The target is a DNA-binding HTH (helix-turn-helix) domain-containing protein from Bacteria.

Target sequence: MAEGTQITPEDLDLASPFEKYEGKGLREAREELERDLIQRAISRSRGNISKAAEELGISRPTLYEMMERLKIIKKEV

Starting nanobody, with residues numbered sequentially along the chain: QVQLQESGGGLVQAGGSLRLSCAASGSISITIFTGWYRQAPGKQRELLASIDIFDVLDYADSVKDRFTISRDNAKNTVYLQINSLKPEDTAVYYCNSLDILNDYEQEEYWGQGTQVTVSS

Every structure and every binding outcome described here is a computational inference, not an observation.

The first candidate carries Ile30Thr + Asp103Gly, one edit in CDR1 and one in CDR3. Their predicted joint effect on binding, judged against the starting design, is a large improvement, so both are carried forward. Before the change, the binder's Ile30 has no lasting contact with the target, and Asp103 only grazes Arg60. Afterwards Thr30 rests against the target's Ile73, and the backbone of Gly103 hydrogen-bonds to Glu76. Nearby, the binder's Tyr104 gains a hydrogen bond to Glu68. Removing the negative charge of Asp103 beside acidic Glu76 may help, but the edits arrive together and neither can be credited alone.

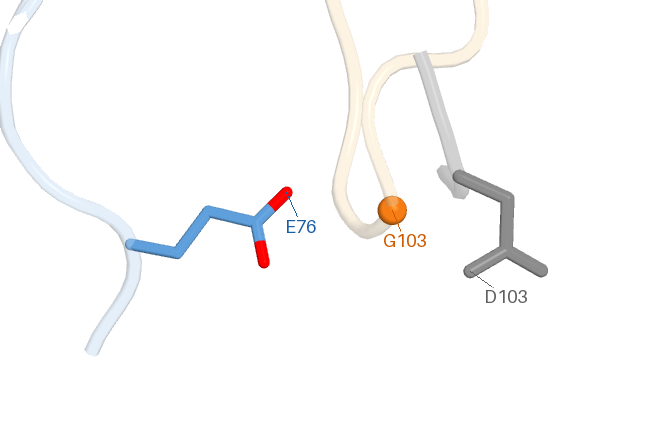
Close-up of Asp103Gly, with the old side chain in gray, the new residue in orange and the target's Glu76 in blue. Here and below, any dashes link polar atoms that lie close in one sampled model; the description keeps to bonds found in a majority of the models.

The next candidate makes two neighboring CDR2 edits, Asp52Gln + Ile53Met. Predicted binding to the target is far weaker than that of the best design so far, which stays unchanged. In that design, Asp52 hydrogen-bonds to the target's Ser43, and Ile53 lies against Ile72. With the edits, the model finds no placement it can trust, so no new contacts can be read. Glutamine lacks aspartate's charge, which may make it a poorer partner for Ser43, but the pair cannot be separated.

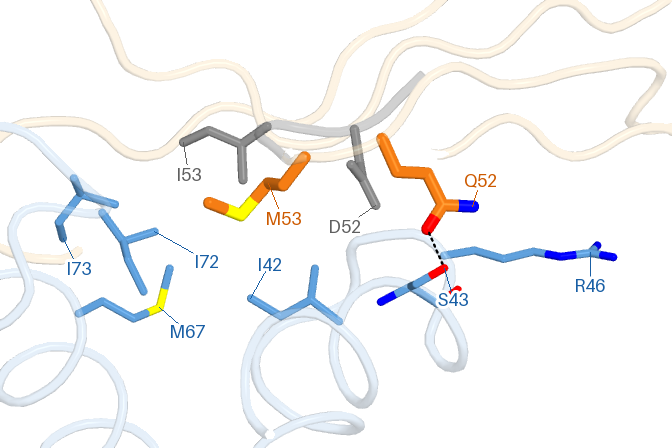
Close-up of Asp52Gln and Ile53Met near the target's Ser43, Ile72 and Ile73.

Another candidate tests Phe54Ile, also in CDR2. Versus the best design so far, it is probably a much weaker binder, and the edit is dropped. Phe54 sits among the target's Ile38, Gln39 and Ile42, all on helices, and Ile72 in a loop. Isoleucine is still hydrophobic, yet the model no longer places this residue reliably. A likely reason is that isoleucine lacks the broad, flat aromatic ring that covers this greasy surface.

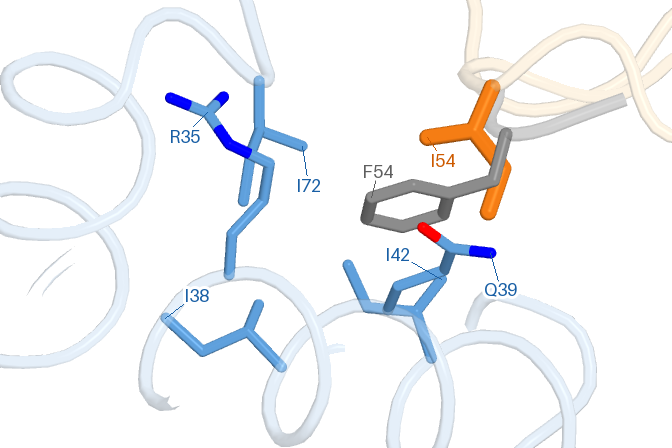
Close-up of Phe54Ile near the target's Ile38, Gln39, Ile42 and Ile72.

In CDR3, the edit is Gln106His. Put into the best design so far, it is predicted to loosen binding to the target severely, so Gln106 is kept. The side chain of Gln106 hydrogen-bonds to the backbone of the target's Gly47 and Ile49 and also touches Ile49. Once histidine replaces it, the interface is no longer modelled with confidence. Histidine is polar too, but its ring probably cannot stand in for glutamine's flexible amide here.

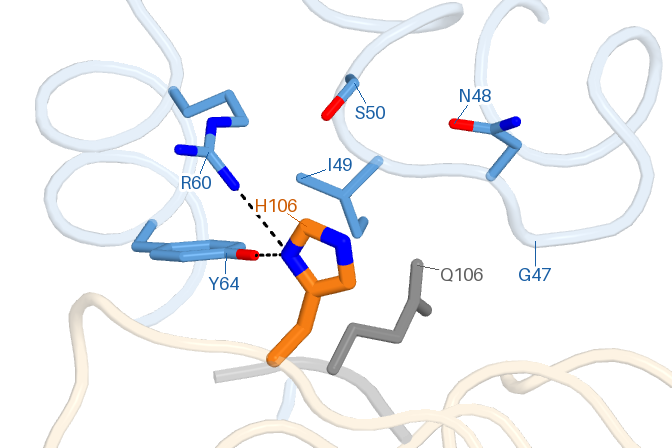
Close-up of Gln106His near the target's Gly47, Asn48 and Ile49.

Phe33Lys changes a CDR1 residue. This candidate is predicted to engage the target less strongly than the best design so far does, and the edit is not kept. Phe33 lies against the target's Arg46 and Gly47. Lys33 still touches Arg46 and its side chain hydrogen-bonds to that residue's backbone, but the contact with Gly47 goes. The whole pose shifts, and the binder's Leu47, Asp52 and Val56 lose their contacts with Arg46, Ser43 and Gln39 respectively. Placing a positive lysine beside a positive arginine is a plausible cause.

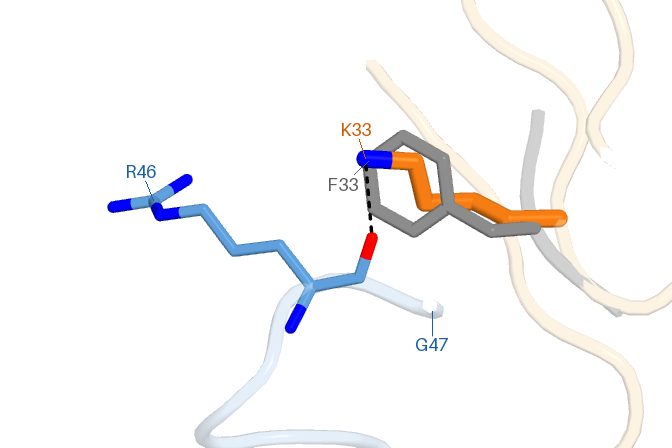
Close-up of Phe33Lys near the target's Arg46 and Gly47.

The same position is tried with Phe33Leu. Its predicted effect on binding, judged against the best design so far, is a reduction, and phenylalanine stays. Leu33 keeps contact with the target's Arg46 but not with Gly47. Elsewhere, the binder's Ile32 reaches Ile49, while Leu47 loses Arg46 and Asp52 loses its hydrogen bond to Ser43. Leucine brings no charge problem, so the smaller, non-aromatic side chain may simply cover this loop less well.

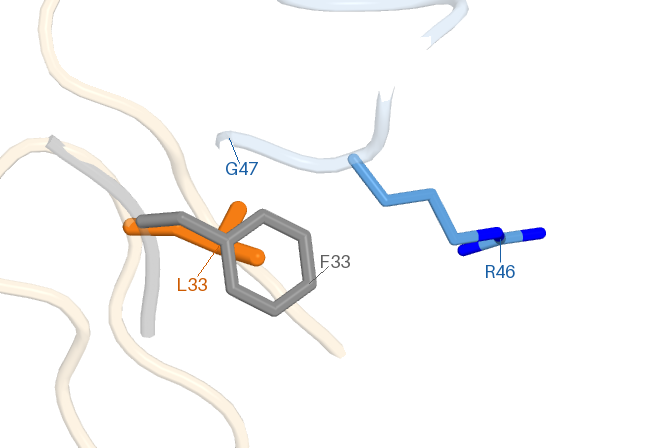
Close-up of Phe33Leu near the target's Arg46 and Gly47.

Phe54Leu returns to the CDR2 phenylalanine. Binding to the target is predicted to suffer a large loss relative to the best design so far, which remains in place. The residue being replaced touches Ile38, Gln39, Ile42 and Ile72 on the target, and the model cannot settle where leucine would go. Leucine is hydrophobic and flexible but has no ring, so greasiness alone seems not to be enough.

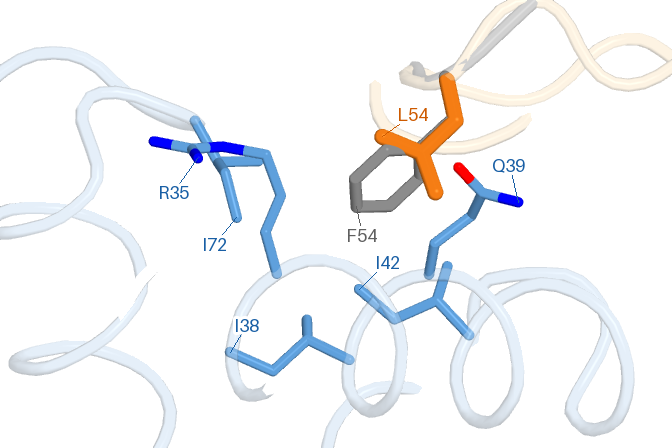
Close-up of Phe54Leu, laid onto the earlier design's pose, near the target's Ile38, Gln39, Ile42 and Ile72.

Phe54Tyr keeps the ring and adds a hydroxyl group. Versus the best design so far, this candidate is probably a far weaker binder, and the edit is set aside. Again the modelled interface becomes unreliable, so the fate of the contacts with the target's Ile38, Gln39, Ile42 and Ile72 is unknown. The added polar group is probably unwelcome among these mostly hydrophobic neighbors.

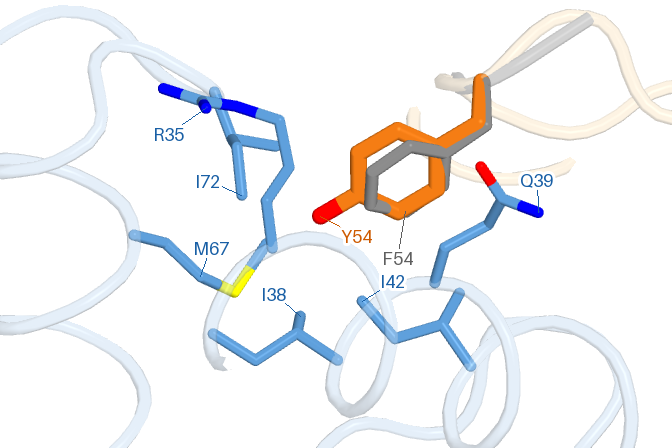
Close-up of Phe54Tyr, laid onto the earlier design's pose, near the target's Ile38, Gln39, Ile42 and Ile72.

The following candidate combines Ile32Thr in CDR1 with Phe54His in CDR2, written Ile32Thr + Phe54His. Together, in the best design so far, they are predicted to loosen binding to the target drastically, and neither is adopted. Ile32 touches the target's Gly47, and Phe54 occupies its usual hydrophobic site; neither replacement can be placed dependably. Both edits trade a hydrophobic side chain for a more polar one, which may suit these surfaces badly, but their shares in the loss are unknown.

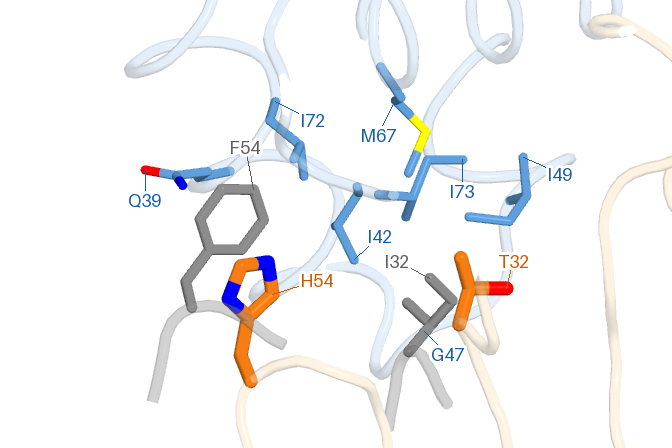
Close-up of Ile32Thr and Phe54His near the target's Gln39, Ile42, Gly47 and Ile72.

Asp52Glu + Tyr104Phe joins a CDR2 edit to one in CDR3. The candidate is predicted to engage the target far less strongly than the best design so far does, so both original residues stay. Glu52 preserves the hydrogen bond to the target's Ser43. Tyr104 starts with backbone hydrogen bonds to Arg60, Tyr64 and Glu76, plus a hydrogen bond to Glu68. Phe104 keeps only the backbone bond to Tyr64, along with contacts to Tyr64 and Glu68. Phenylalanine has no hydroxyl with which to bond Glu68, a likely contributor, though the pairing leaves the blame unassigned.

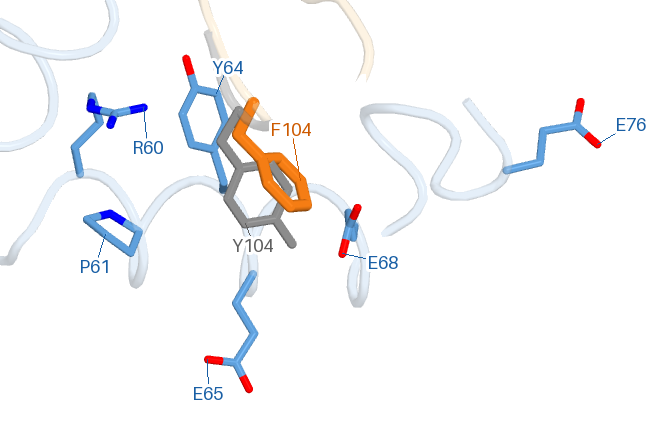
Close-up of Tyr104Phe near the target's Arg60, Tyr64, Glu68 and Glu76.

Gly103Asp restores the starting residue at that CDR3 position. Its predicted effect on binding, judged against the best design so far, is neutral, and glycine is retained. Asp103 makes no lasting target contact, the backbone hydrogen bond from Gly103 to Glu76 disappears, and the binder's Tyr104 no longer touches Glu76. That bond therefore seems to matter little. Because this candidate still carries Thr30, the comparison also suggests that Ile30Thr accounts for most of the first candidate's gain.

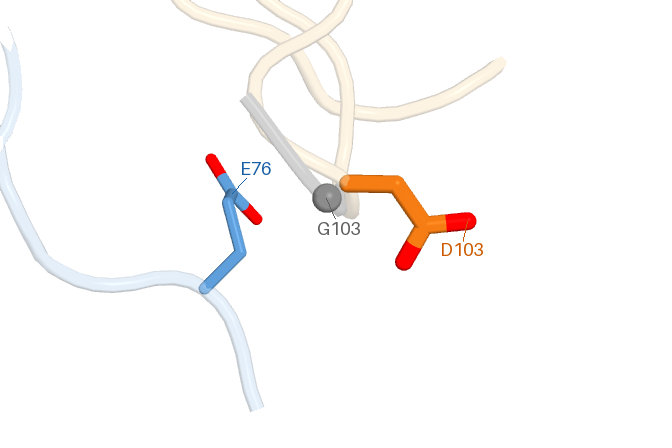
Close-up of Gly103Asp near the target's Glu76.

Ile100Trp enlarges a hydrophobic CDR3 residue. Binding to the target is predicted to show a loss relative to the best design so far, so isoleucine remains. Ile100 touches the target's Tyr64 and Ile73. Trp100 keeps Tyr64 and adds Ile49 and Met67, but gives up Ile73. At the same time, the binder's Tyr104 loses its hydrogen bond to Glu68 and its backbone bond to Tyr64. Tryptophan's bulk probably disturbs its neighbors more than its new contacts repay.

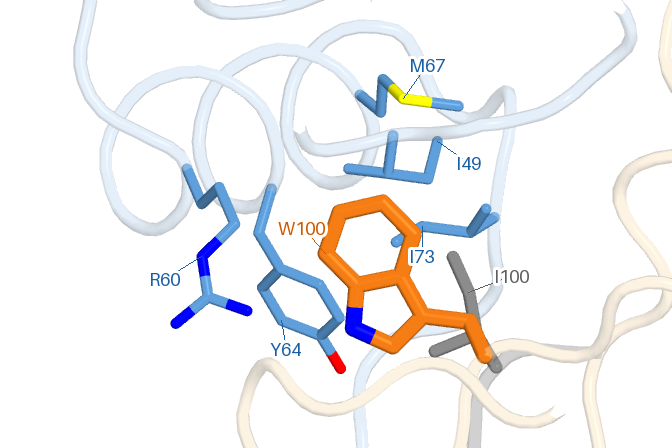
Close-up of Ile100Trp near the target's Ile49, Tyr64, Met67 and Ile73.

Two CDR2 edits come together in Ile53Val + Phe54Ser. Versus the best design so far, this candidate is probably a much weaker binder, and neither edit is carried forward. Ile53 normally lies against the target's Ile72, which Phe54 also touches, along with Ile38, Gln39 and Ile42. The model offers no dependable view of the replacements. Serine is small and polar, so it probably leaves the hydrophobic site poorly filled; the effect of valine cannot be isolated.

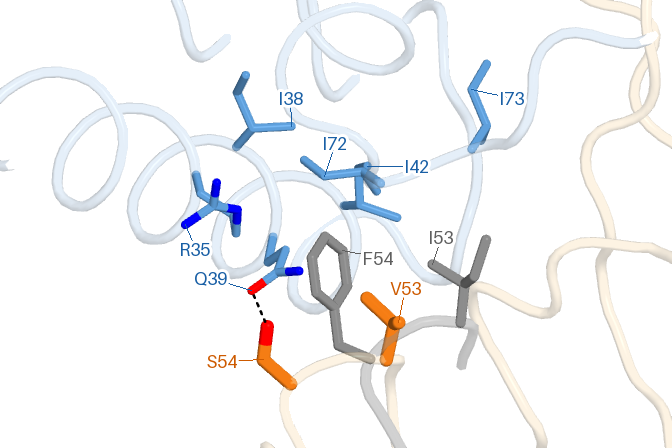
Close-up of Ile53Val and Phe54Ser near the target's Ile38, Gln39, Ile42 and Ile72.

Tyr104His is a single CDR3 edit. Put into the best design so far, it is predicted to tighten binding to the target, and it becomes part of the new best design. His104 keeps the hydrogen bond to Glu68, the backbone bonds to Arg60 and Tyr64, and contact with Tyr64 and Glu76. It loses the backbone bond to Glu76 and contact with Glu65 and Glu68, so the contacts alone do not explain the gain. Histidine can carry a positive charge, which may suit this acidic neighborhood.

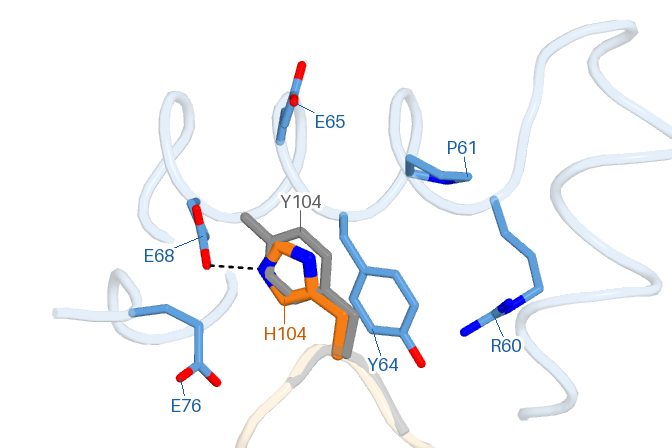
Close-up of Tyr104His near the target's Arg60, Tyr64, Glu65, Glu68 and Glu76.

Leu98Arg + Glu105Ile alters two CDR3 positions. This candidate is predicted to engage the target about as strongly as the best design so far does, which is left unchanged. Leu98 touches the target's Gly47; Arg98 does too, and its side chain adds a hydrogen bond to the backbone of Arg46. Residue 105 brushes Tyr64 either way. Meanwhile, His104 loses its backbone bond to Arg60. These changes may offset one another, but the separate effects are hidden.

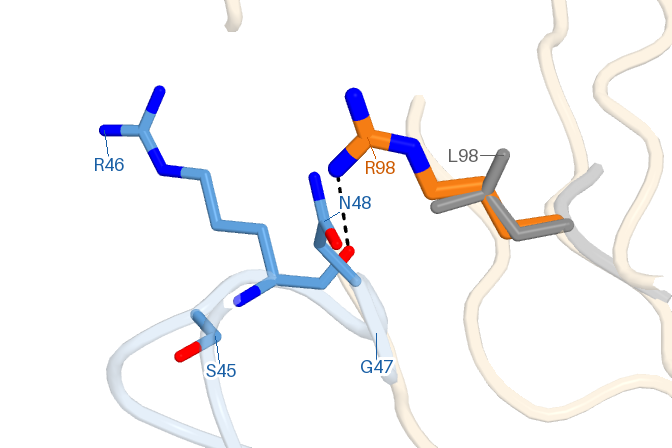
Close-up of Leu98Arg near the target's Arg46, Gly47 and Asn48.

Ile32Leu + Leu98His pairs a CDR1 edit with one in CDR3. Their predicted joint effect on binding, judged against the best design so far, is a reduction, so neither is kept. Leu32 holds on to the target's Gly47 and adds Ile49. His98 also keeps Gly47, adds Asn48, and hydrogen-bonds through its side chain to the backbone of Arg46. His104 again loses its backbone bond to Arg60, a loss also seen without any predicted penalty. The contacts do not explain this result.

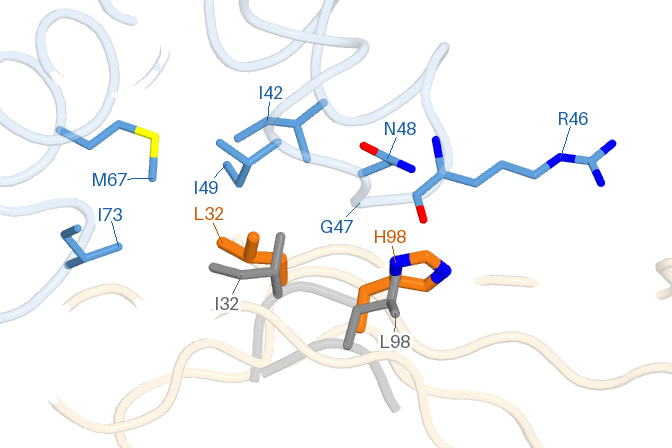
Close-up of Ile32Leu and Leu98His near the target's Arg46, Gly47, Asn48 and Ile49.

Leu101Asn + Gln106Trp makes two more CDR3 edits. Binding to the target is predicted to show a large loss relative to the best design so far, and both edits are rejected. Leu101 merely brushes the target's Glu76, whereas Gln106 holds the backbone of Gly47 and Ile49 through its side chain. No trustworthy arrangement emerges for the new residues. Bulky, mostly hydrophobic tryptophan is probably a poor replacement for glutamine's amide, although Leu101Asn may contribute.

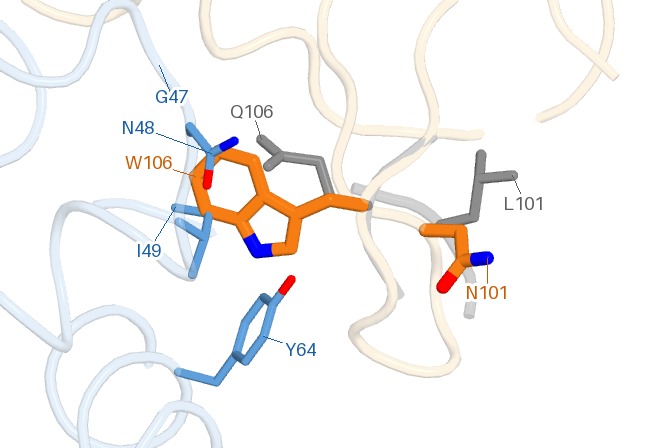
Close-up of Leu101Asn and Gln106Trp, laid onto the earlier design's pose, near the target's Gly47, Asn48, Ile49 and Tyr64.

The overall best design is the starting nanobody with Ile30Thr, Asp103Gly and Tyr104His, and it is predicted to bind far better than the start.

Best design sequence: QVQLQESGGGLVQAGGSLRLSCAASGSISTTIFTGWYRQAPGKQRELLASIDIFDVLDYADSVKDRFTISRDNAKNTVYLQINSLKPEDTAVYYCNSLDILNGHEQEEYWGQGTQVTVSS

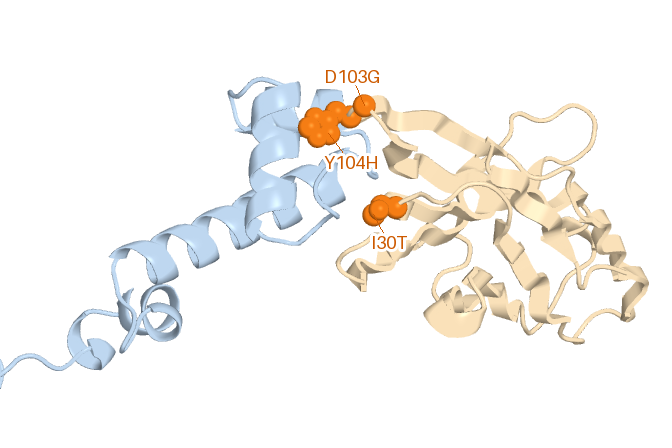
The whole final complex, with the target in pale blue, the binder in pale orange and the side chains that differ from the start as orange spheres.

The predictions favor a binder that meets this target with a hydrophobic CDR2, an aromatic CDR1 residue and a CDR3 rich in hydrogen bonds. Position 54 is the clearest case: phenylalanine is favored against Ile38, Gln39, Ile42 and Ile72, while aliphatic or more polar replacements are best avoided. At position 33, phenylalanine is favored beside Arg46 and Gly47 over lysine or leucine. At position 106, glutamine is favored for its side-chain bonds to the backbone of Gly47 and Ile49; histidine fares badly, and tryptophan does too in a paired test. Position 100 favors isoleucine over bulky tryptophan. Position 104 favors histidine over tyrosine near Glu68 and Glu76, and losing the side-chain hydrogen bond, as phenylalanine does, looks risky. Threonine at position 30 appears helpful, while position 103 accepts glycine or aspartate.

Other lessons are less certain. Aspartate at 52, beside Ser43, and isoleucine at 53, beside Ile72, are sensible to keep, but their replacements were tested only in combinations. The same holds for isoleucine at 32. Position 98 may tolerate arginine, whereas the evidence against histidine there is clouded by its partner edit.